Mutations in a nanobody against 3-oxoadipate enol-lactonase 2

An aspartate on a helix of the target is the most heavily used residue of this site: three side chains from the nanobody's second loop converge on it. The target is 3-oxoadipate enol-lactonase 2, a bacterial enzyme that helps break down aromatic compounds. Structures and binding outcomes alike are computed, the outcomes from a score of the predicted interface, and nothing here is measured.

Target sequence: MFYNAKEQLLEIQGMQMNYITFGKGTKPLILIQGLSTRSIKGAAFSLAYMYRIFAKDYKIYMFDRREDISDNITVRDLAADIAMAMDTLMITNADVFGVSQGGMIAQYLAIDRPDLVNQLVLAVTLSKNNETVERTVNDWIQITEQNNMKKLITDMAEKMYSDIYVKRYKPFMSLLTVFQKPKNVPKFIVLAKACLSCKAYDELDRIQCPVFVIGGMQDKVVSGSASLEISKKLGCEIFMYDNLGHATYEEAKDFNQRVYNFLQHK
Starting nanobody: QVQLVESGGGLVQPGRSLRLSCAASGYTFSTGNMAWYRQAPGKQRELVASIYPSGNTYYADSVKGRFTISRDNGKNTVYLQMNSLKPEDTAVYYCNVGPPKYWGQGTQVTVSS

Predicted structure:
Amino acid sequence: MFYNAKEQLLEIQGMQMNYITFGKGTKPLILIQGLSTRSIKGAAFSLAYMYRIFAKDYKIYMFDRREDISDNITVRDLAADIAMAMDTLMITNADVFGVSQGGMIAQYLAIDRPDLVNQLVLAVTLSKNNETVERTVNDWIQITEQNNMKKLITDMAEKMYSDIYVKRYKPFMSLLTVFQKPKNVPKFIVLAKACLSCKAYDELDRIQCPVFVIGGMQDKVVSGSASLEISKKLGCEIFMYDNLGHATYEEAKDFNQRVYNFLQHK
Amino acid sequence: QVQLVESGGGLVQPGRSLRLSCAASGYTFSTGNMAWYRQAPGKQRELVASIYPSGNTYYADSVKGRFTISRDNGKNTVYLQMNSLKPEDTAVYYCNVGPPKYWGQGTQVTVSS
Repeated sequence: MFYNAKEQLLEIQGMQMNYITFGKGTKPLILIQGLSTRSIKGAAFSLAYMYRIFAKDYKIYMFDRREDISDNITVRDLAADIAMAMDTLMITNADVFGVSQGGMIAQYLAIDRPDLVNQLVLAVTLSKNNETVERTVNDWIQITEQNNMKKLITDMAEKMYSDIYVKRYKPFMSLLTVFQKPKNVPKFIVLAKACLSCKAYDELDRIQCPVFVIGGMQDKVVSGSASLEISKKLGCEIFMYDNLGHATYEEAKDFNQRVYNFLQHK
Repeated sequence: QVQLVESGGGLVQPGRSLRLSCAASGYTFSTGNMAWYRQAPGKQRELVASIYPSGNTYYADSVKGRFTISRDNGKNTVYLQMNSLKPEDTAVYYCNVGPPKYWGQGTQVTVSS
């Protein structure tokens, strides 16, 4: 398996949580994905390849959301789940890299459990609700409730990716929908609603570790201004891609190198 | 160290109610999940219910609609209201905060005619 990538199941107090580990290093790195239509299960090789730059220095943990989730779950509750997983695996003082909803979760992890978080990377995320995320996420929820999966996947692609990417893959949207549509529709809706639950902004001063904010100025999901807002509140390092949006962590070839450089210059 | 003290168990007839409580000390638990487990003789310890600091809850299928978990974050206390008790609810009941690292003595619940 690439960099000793393993898929594992954590079972604690009835919580079942899939996670992937890979890497040859001794330092823990927690990767928290954004809102997904699919479980992390079966993705170990592709995810290890995507984040391979970290594999020499770190043991990487990528946690899925718990299998059975509460109807009213918040990103703060999801952060408590990550903290419980870390405690069970005896992981403390880890570097944490959160993307989108995963960035909301990572903020609360650092606020509520500063003992678990050594350094924090907040990618394409927000600290409080805004008009952009509210409109975009509520649109996705409504489209999903109408069971219009092609429209859902098309709208997600259009909101997340650059125009060049969307134009190139637009003829394949029917096929892409088959592979990307949610398998568990009720769970997807609950997790999508959790994106609107973040109220971390007024508690950001409780974060005790170094923070790096990274995002895209053209972000149509959470807005590029959300990244600027976090950086201004914290007085922390920020990098913004002028011509990319929400999916800059996939489209920008130097994205992971910039994150790596922050994590290693301590 | 976290210390957990369960109370409220006893012998009751089927159909009756009990309220369990658990005080946690040695740590502020406003950010941790709290849970009740039970262990019947010869059986593995199983989750009964859990609750987030937010108040969001989970229940085992065998107790849904009969048991209610609640918490008082200010007192670091978790409760289990057990209604419509059945003989199969007979067990030692344990509480926990966060991952289950330490187990107290628990509190015995016996449901018997």

Numbering runs sequentially along each chain, not by an antibody scheme. The aspartate is Asp77. In the starting design, the binder's Tyr52, Ser54 and Asn56 (CDR2) meet it, Tyr58 lies along the target's Arg66–Ser70 loop, and CDR1, CDR3 and framework residues surround the target's Gln13 and Met84. This design is the first incumbent; each mutant is built on the incumbent of the moment and compared with it.

1. The first mutant is Y27I + A35Q + Y58I. In the incumbent, Tyr27 has no steady contact, Ala35 packs on the target's Gln13, and Tyr58 packs on Arg66, Asp68, Ile69 and Ser70 while hydrogen-bonding to the backbone of Asp68 and Ser70. The mutant is less likely to bind, by the model, and the incumbent stays. Ile58 keeps only Arg66, Gln35 just grazes Met84, and the binder's Gly98 loses its backbone hydrogen bond to Gln13. Isoleucine's lack of any hydrogen-bonding group may contribute, though the three mutations are not separated.

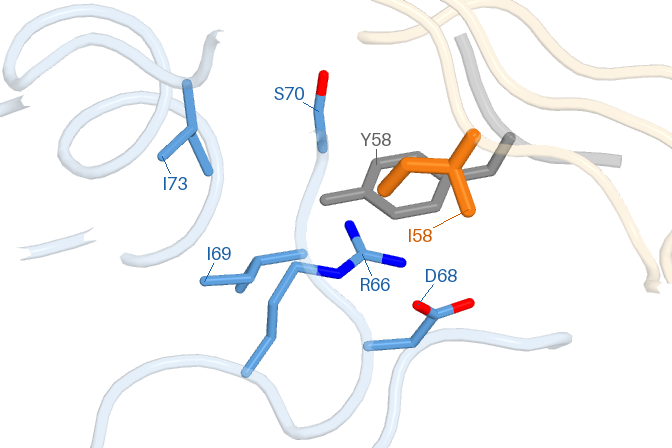
Close-up of Y58I, with the old side chain gray, the new one orange, and target residues including Arg66, Asp68 and Ser70 blue. In every panel, a dashed line is a polar contact in that particular model; the text counts only contacts that most of the models share.

2. A35K + P99R + P100Y alters the Gln13 contact and two CDR3 prolines: Pro99 packs on the target's Met84 and Asp87, Pro100 on Ile12. This mutant is predicted to impair binding severely, so the incumbent is retained. The model finds no reliable placement, leaving no new contacts to read. One possible cause is the long, charged lysine replacing small Ala35, but any of the three could be responsible.

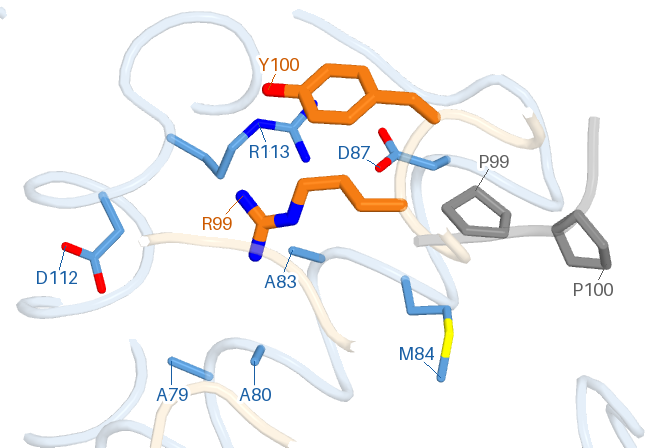
P99R and P100Y laid onto the earlier design's pose, near target residues including Met84, Asp87 and Asp112.

3. Y52H + S54E + N56E rewrites the cluster at Asp77. Tyr52 hydrogen-bonds to the target's Arg66 and Asp81 and packs on Ile73, Asp77, Ala80 and Asp81; Ser54 hydrogen-bonds to Asp77; Asn56 bonds to both Asp77 and the backbone of Asn72. By the model, the mutant is far less likely to bind, and the incumbent is unchanged. Again no dependable pose emerges. Two new glutamates would probably be repelled by Asp77, although Y52H may also contribute.

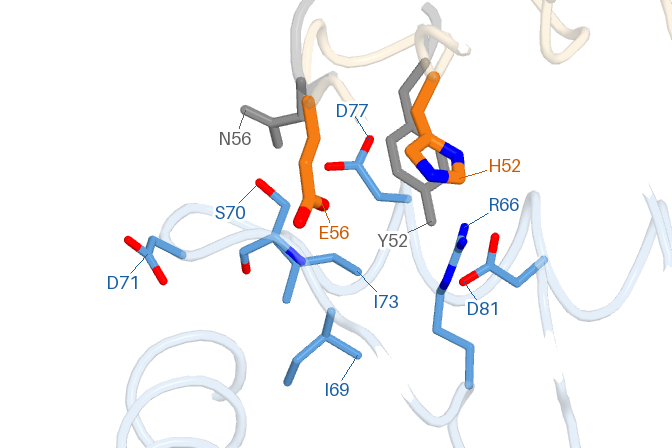
Y52H and N56E laid onto the earlier design's pose, near target residues including Arg66, Asp77 and Asp81.

4. Y58Q acts alone on the tyrosine that lines the target's Arg66–Ser70 loop. Predicted binding is about the same, and the incumbent remains. Gln58 hydrogen-bonds to Arg66 and to the backbone of Asp68, while Gly98 loses its backbone bond to Gln13. Glutamine is polar and uncharged, which may be enough to offset the lost aromatic surface.

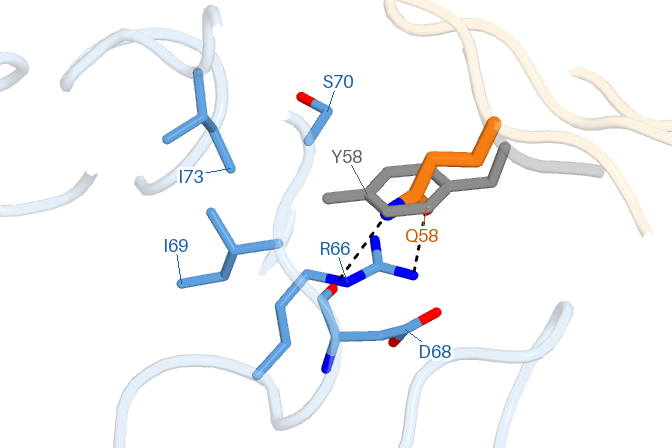
Close-up of Y58Q beside target residues including Arg66, Asp68 and Ser70.

5. S54T + Y58E + P100L touches three contacts already described: Ser54 with Asp77, Tyr58 with the loop, and Pro100 with Ile12. The mutant is predicted to weaken binding greatly, and the incumbent stands. No trustworthy pose is available. Glutamate's negative charge could be unwelcome near Asp68, but the combination leaves the cause open.

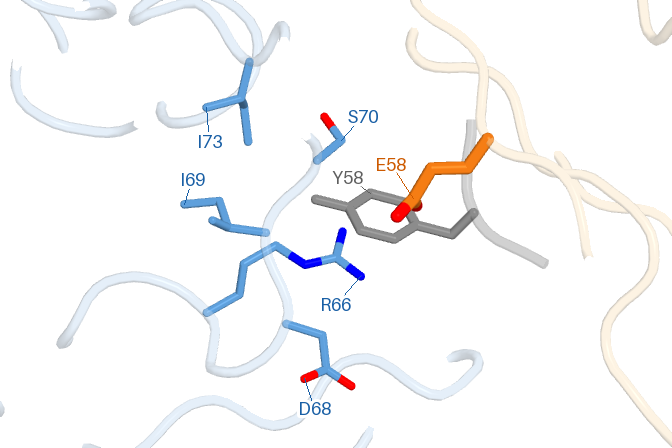
Close-up of Y58E beside target residues including Arg66, Asp68 and Ile69.

6. S54T + G98I + P100I again replaces Ser54 and Pro100, and also Gly98, whose backbone hydrogen-bonds to the target's Gln13. A large loss of binding is predicted, and the incumbent is kept. Thr54 retains the Asp77 hydrogen bond and packs on Arg76 and Asp77; Ile98 packs on Met84 but the Gln13 bond disappears; Ile100 has no steady contact. These contacts do not explain so large a drop, since Y58Q also loses the Gln13 bond at little cost.

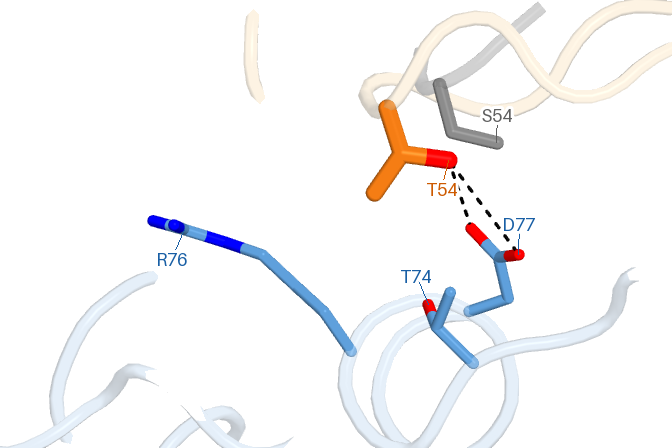
Close-up of S54T beside the target's Thr74, Arg76 and Asp77.

7. N33T changes a CDR1 residue that only brushes the target's Ala80, Asp81 and Met84. The mutant is predicted to improve binding and becomes the incumbent, carrying Thr33 forward. Thr33 now packs on Met84, and Tyr58 gains a hydrogen bond to Arg66. Threonine's methyl group may suit the nonpolar methionine.

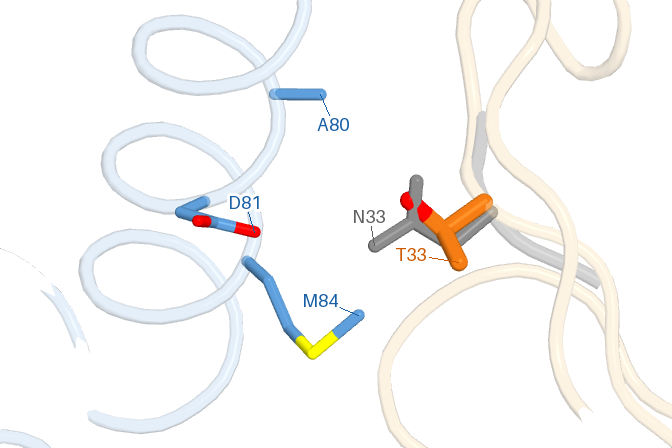
Close-up of N33T beside the target's Ala80, Asp81 and Met84.

8. P99S replaces the CDR3 proline that packs on the target's Met84 and Asp87. By the model, this mutant is less likely to bind, and the Thr33 design remains the incumbent. Ser99 only skims Asp87, and both contacts gained with N33T are lost. Serine probably offers Met84 too little nonpolar surface in this setting.

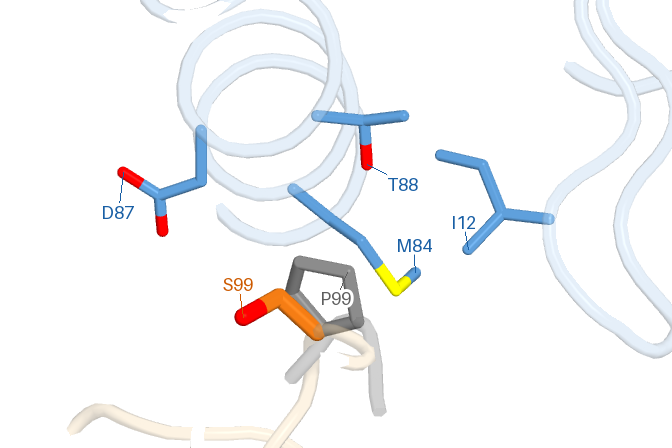
Close-up of P99S beside the target's Ile12, Met84, Asp87 and Thr88.

9. T31L + N56P + P100I spans all three loops. Thr31 packs on the target's Asp112, Asn56 bonds to Asp77 and the backbone of Asn72, and Pro100 lightly meets Ile12. The mutant is predicted to impair binding strongly, leaving the incumbent in place. Leu31 still packs on Asp112, but Pro56 makes only glancing contacts, Ile100 shifts toward Asp87 and Thr88, and Tyr58 loses Arg66. Proline's side chain cannot replace asparagine's hydrogen bonds, a likely but unisolated part of the loss.

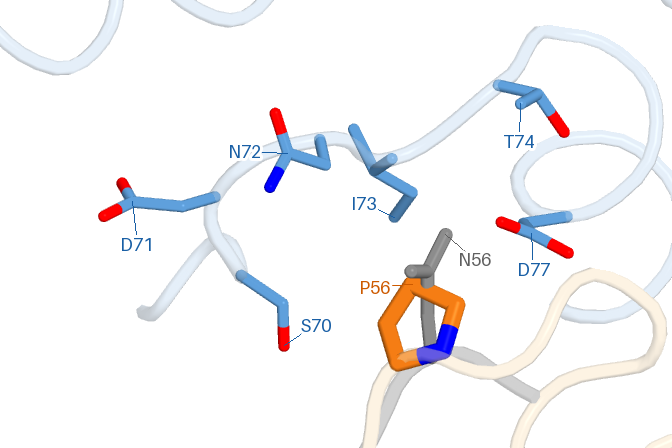
Close-up of N56P beside target residues including Asn72, Ile73 and Asp77.

10. G32Y + T33N + P99S restores the original asparagine at position 33. Gly32 has no steady contact, Thr33 packs on the target's Met84, and Pro99 packs on Met84 and Asp87. The combination is predicted to strengthen binding, and all three mutations enter the new incumbent. Tyr32 hydrogen-bonds to and packs on Arg113; Asn33 packs on Met84 and adds a backbone hydrogen bond to Gln13; Ser99 merely grazes Ile12 and Thr88. Tyr32's aromatic ring and hydroxyl plausibly suit Arg113, but the gain belongs to the set.

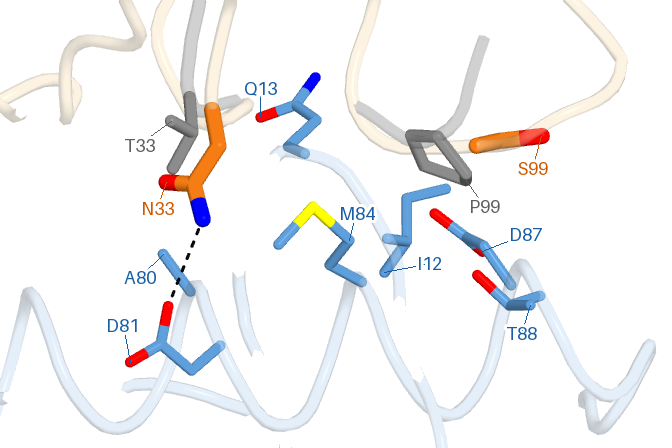
Close-up of T33N and P99S beside target residues including Gln13, Met84 and Asp87.

11. S54V removes, on its own, the serine that hydrogen-bonds to the target's Asp77. The mutant is far less likely to bind, by the model, and the incumbent holds. No pose is reliable enough to show new contacts. Valine has no side-chain group to hydrogen-bond with Asp77, which probably matters.

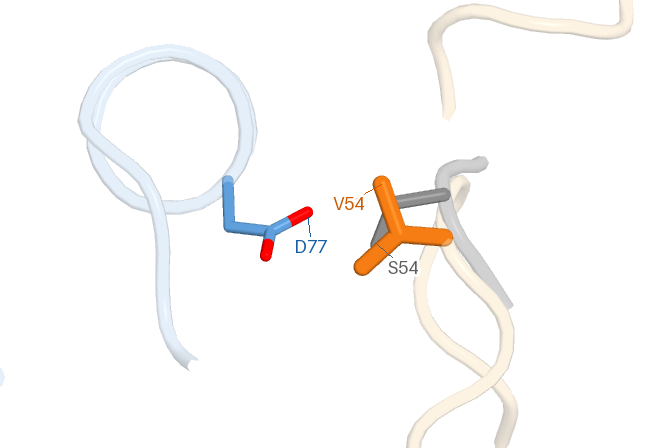
Close-up of S54V beside the target's Asp77.

12. P100F replaces a CDR3 proline that packs on the target's Ile12 and Thr88. Predicted binding barely changes, and the incumbent keeps its proline. Phe100 makes no steady contact, so the proline's packing probably contributes little here.

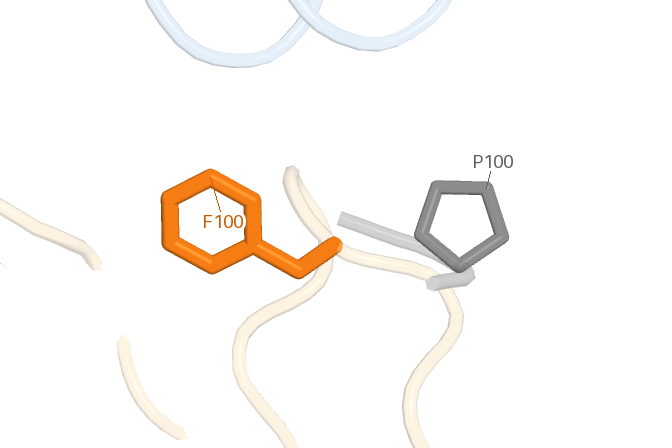
P100F with the old binder laid onto the new pose; no target residue is close enough to be drawn.

13. T57A + G98A + P100F brings that phenylalanine back with two small changes. Thr57 has no steady contact, Gly98 only brushes the target's Gln13, Met84 and Asp87, and Pro100 packs on Ile12 and Thr88. The mutant is more likely to bind, by the model, and becomes the incumbent with all three mutations. Ala98 packs on Ile12, Gln13 and Met84, and Ser99 now hydrogen-bonds to and packs on Asp87; Ala57 and Phe100 touch nothing steadily. Alanine's added methyl may help, but T57A and G98A are never tested apart.

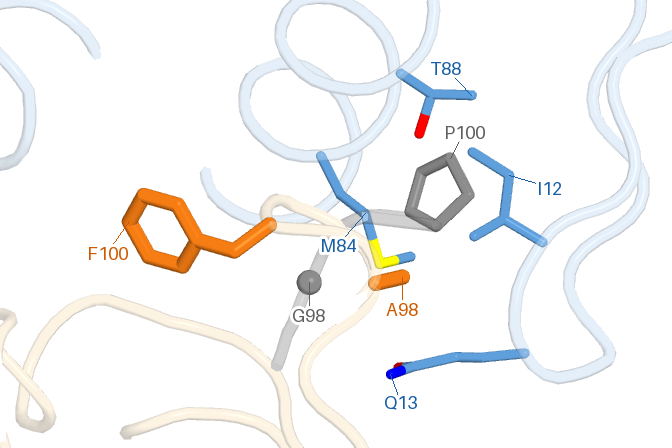
Close-up of G98A and P100F beside the target's Ile12, Gln13, Met84 and Thr88.

14. N56T + Y58E + V97L returns to CDR2 and adds a CDR3 residue. Asn56 bonds to the target's Asp77 and the backbone of Asn72, Tyr58 packs on Arg66, Ile69 and Ser70 and bonds to the backbone of Ser70, and Val97 grazes Gln13. A severe weakening of binding is predicted, and the incumbent survives. Thr56 keeps only the Asp77 bond, Glu58 barely meets Ile69 and Ser70, and Tyr32 loses its hydrogen bond to Arg113. Glutamate's charge may again be a poor fit near Asp68, though the mutations are not separated.

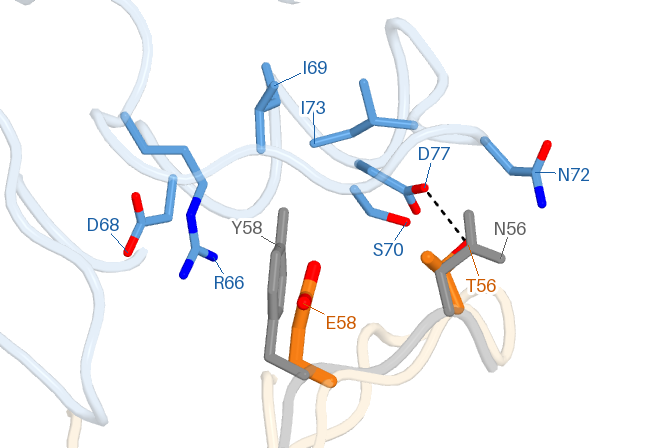
Close-up of Y58E and N56T beside target residues including Arg66, Asn72 and Asp77.

The best design is therefore mutant 13, which differs from the start by G32Y, T57A, G98A, P99S and P100F. By the model it is far more likely to bind than the starting design, with a confidently predicted interface; whether it really binds is unknown.

Final sequence: QVQLVESGGGLVQPGRSLRLSCAASGYTFSTYNMAWYRQAPGKQRELVASIYPSGNAYYADSVKGRFTISRDNGKNTVYLQMNSLKPEDTAVYYCNVASFKYWGQGTQVTVSS

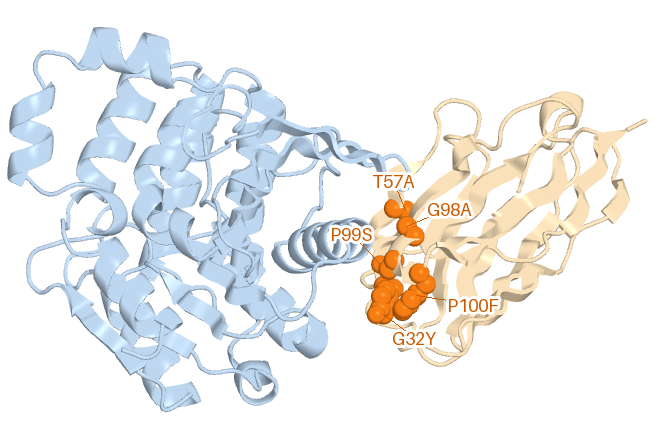
The whole final complex, target pale blue and binder pale orange, with side chains that differ from the start as orange spheres.

For this target, the predictions favor a CDR2 that meets Asp77 with small or neutral hydrogen-bonding side chains. Serine at 54 is the clearest case, since valine alone is heavily penalized; threonine there appears only in failing combinations. Asparagine at 56 also reaches Asn72, and its replacements by glutamate, proline and threonine all sit in poor combinations. Tyr52 bridges Arg66 and Asp81 and is best kept, though its one replacement was not isolated. Position 58 favors tyrosine or, about equally, glutamine; isoleucine and glutamate are best avoided, with the doubt that both were tested only in company.

Around Gln13 and Met84, the predictions favor small residues: alanine at 35 and, within a successful set, alanine at 98. Position 33 accepts threonine or asparagine, depending on its neighbors. Tyrosine at 32 offers a promising partner for Arg113. Serine at 99 depends on context, poor alone but present in both later gains, while position 100 tolerates phenylalanine without needing its contact. Above all, the predictions advise against placing acidic side chains beside Asp77, and against giving up the hydrogen bond that Ser54 makes there.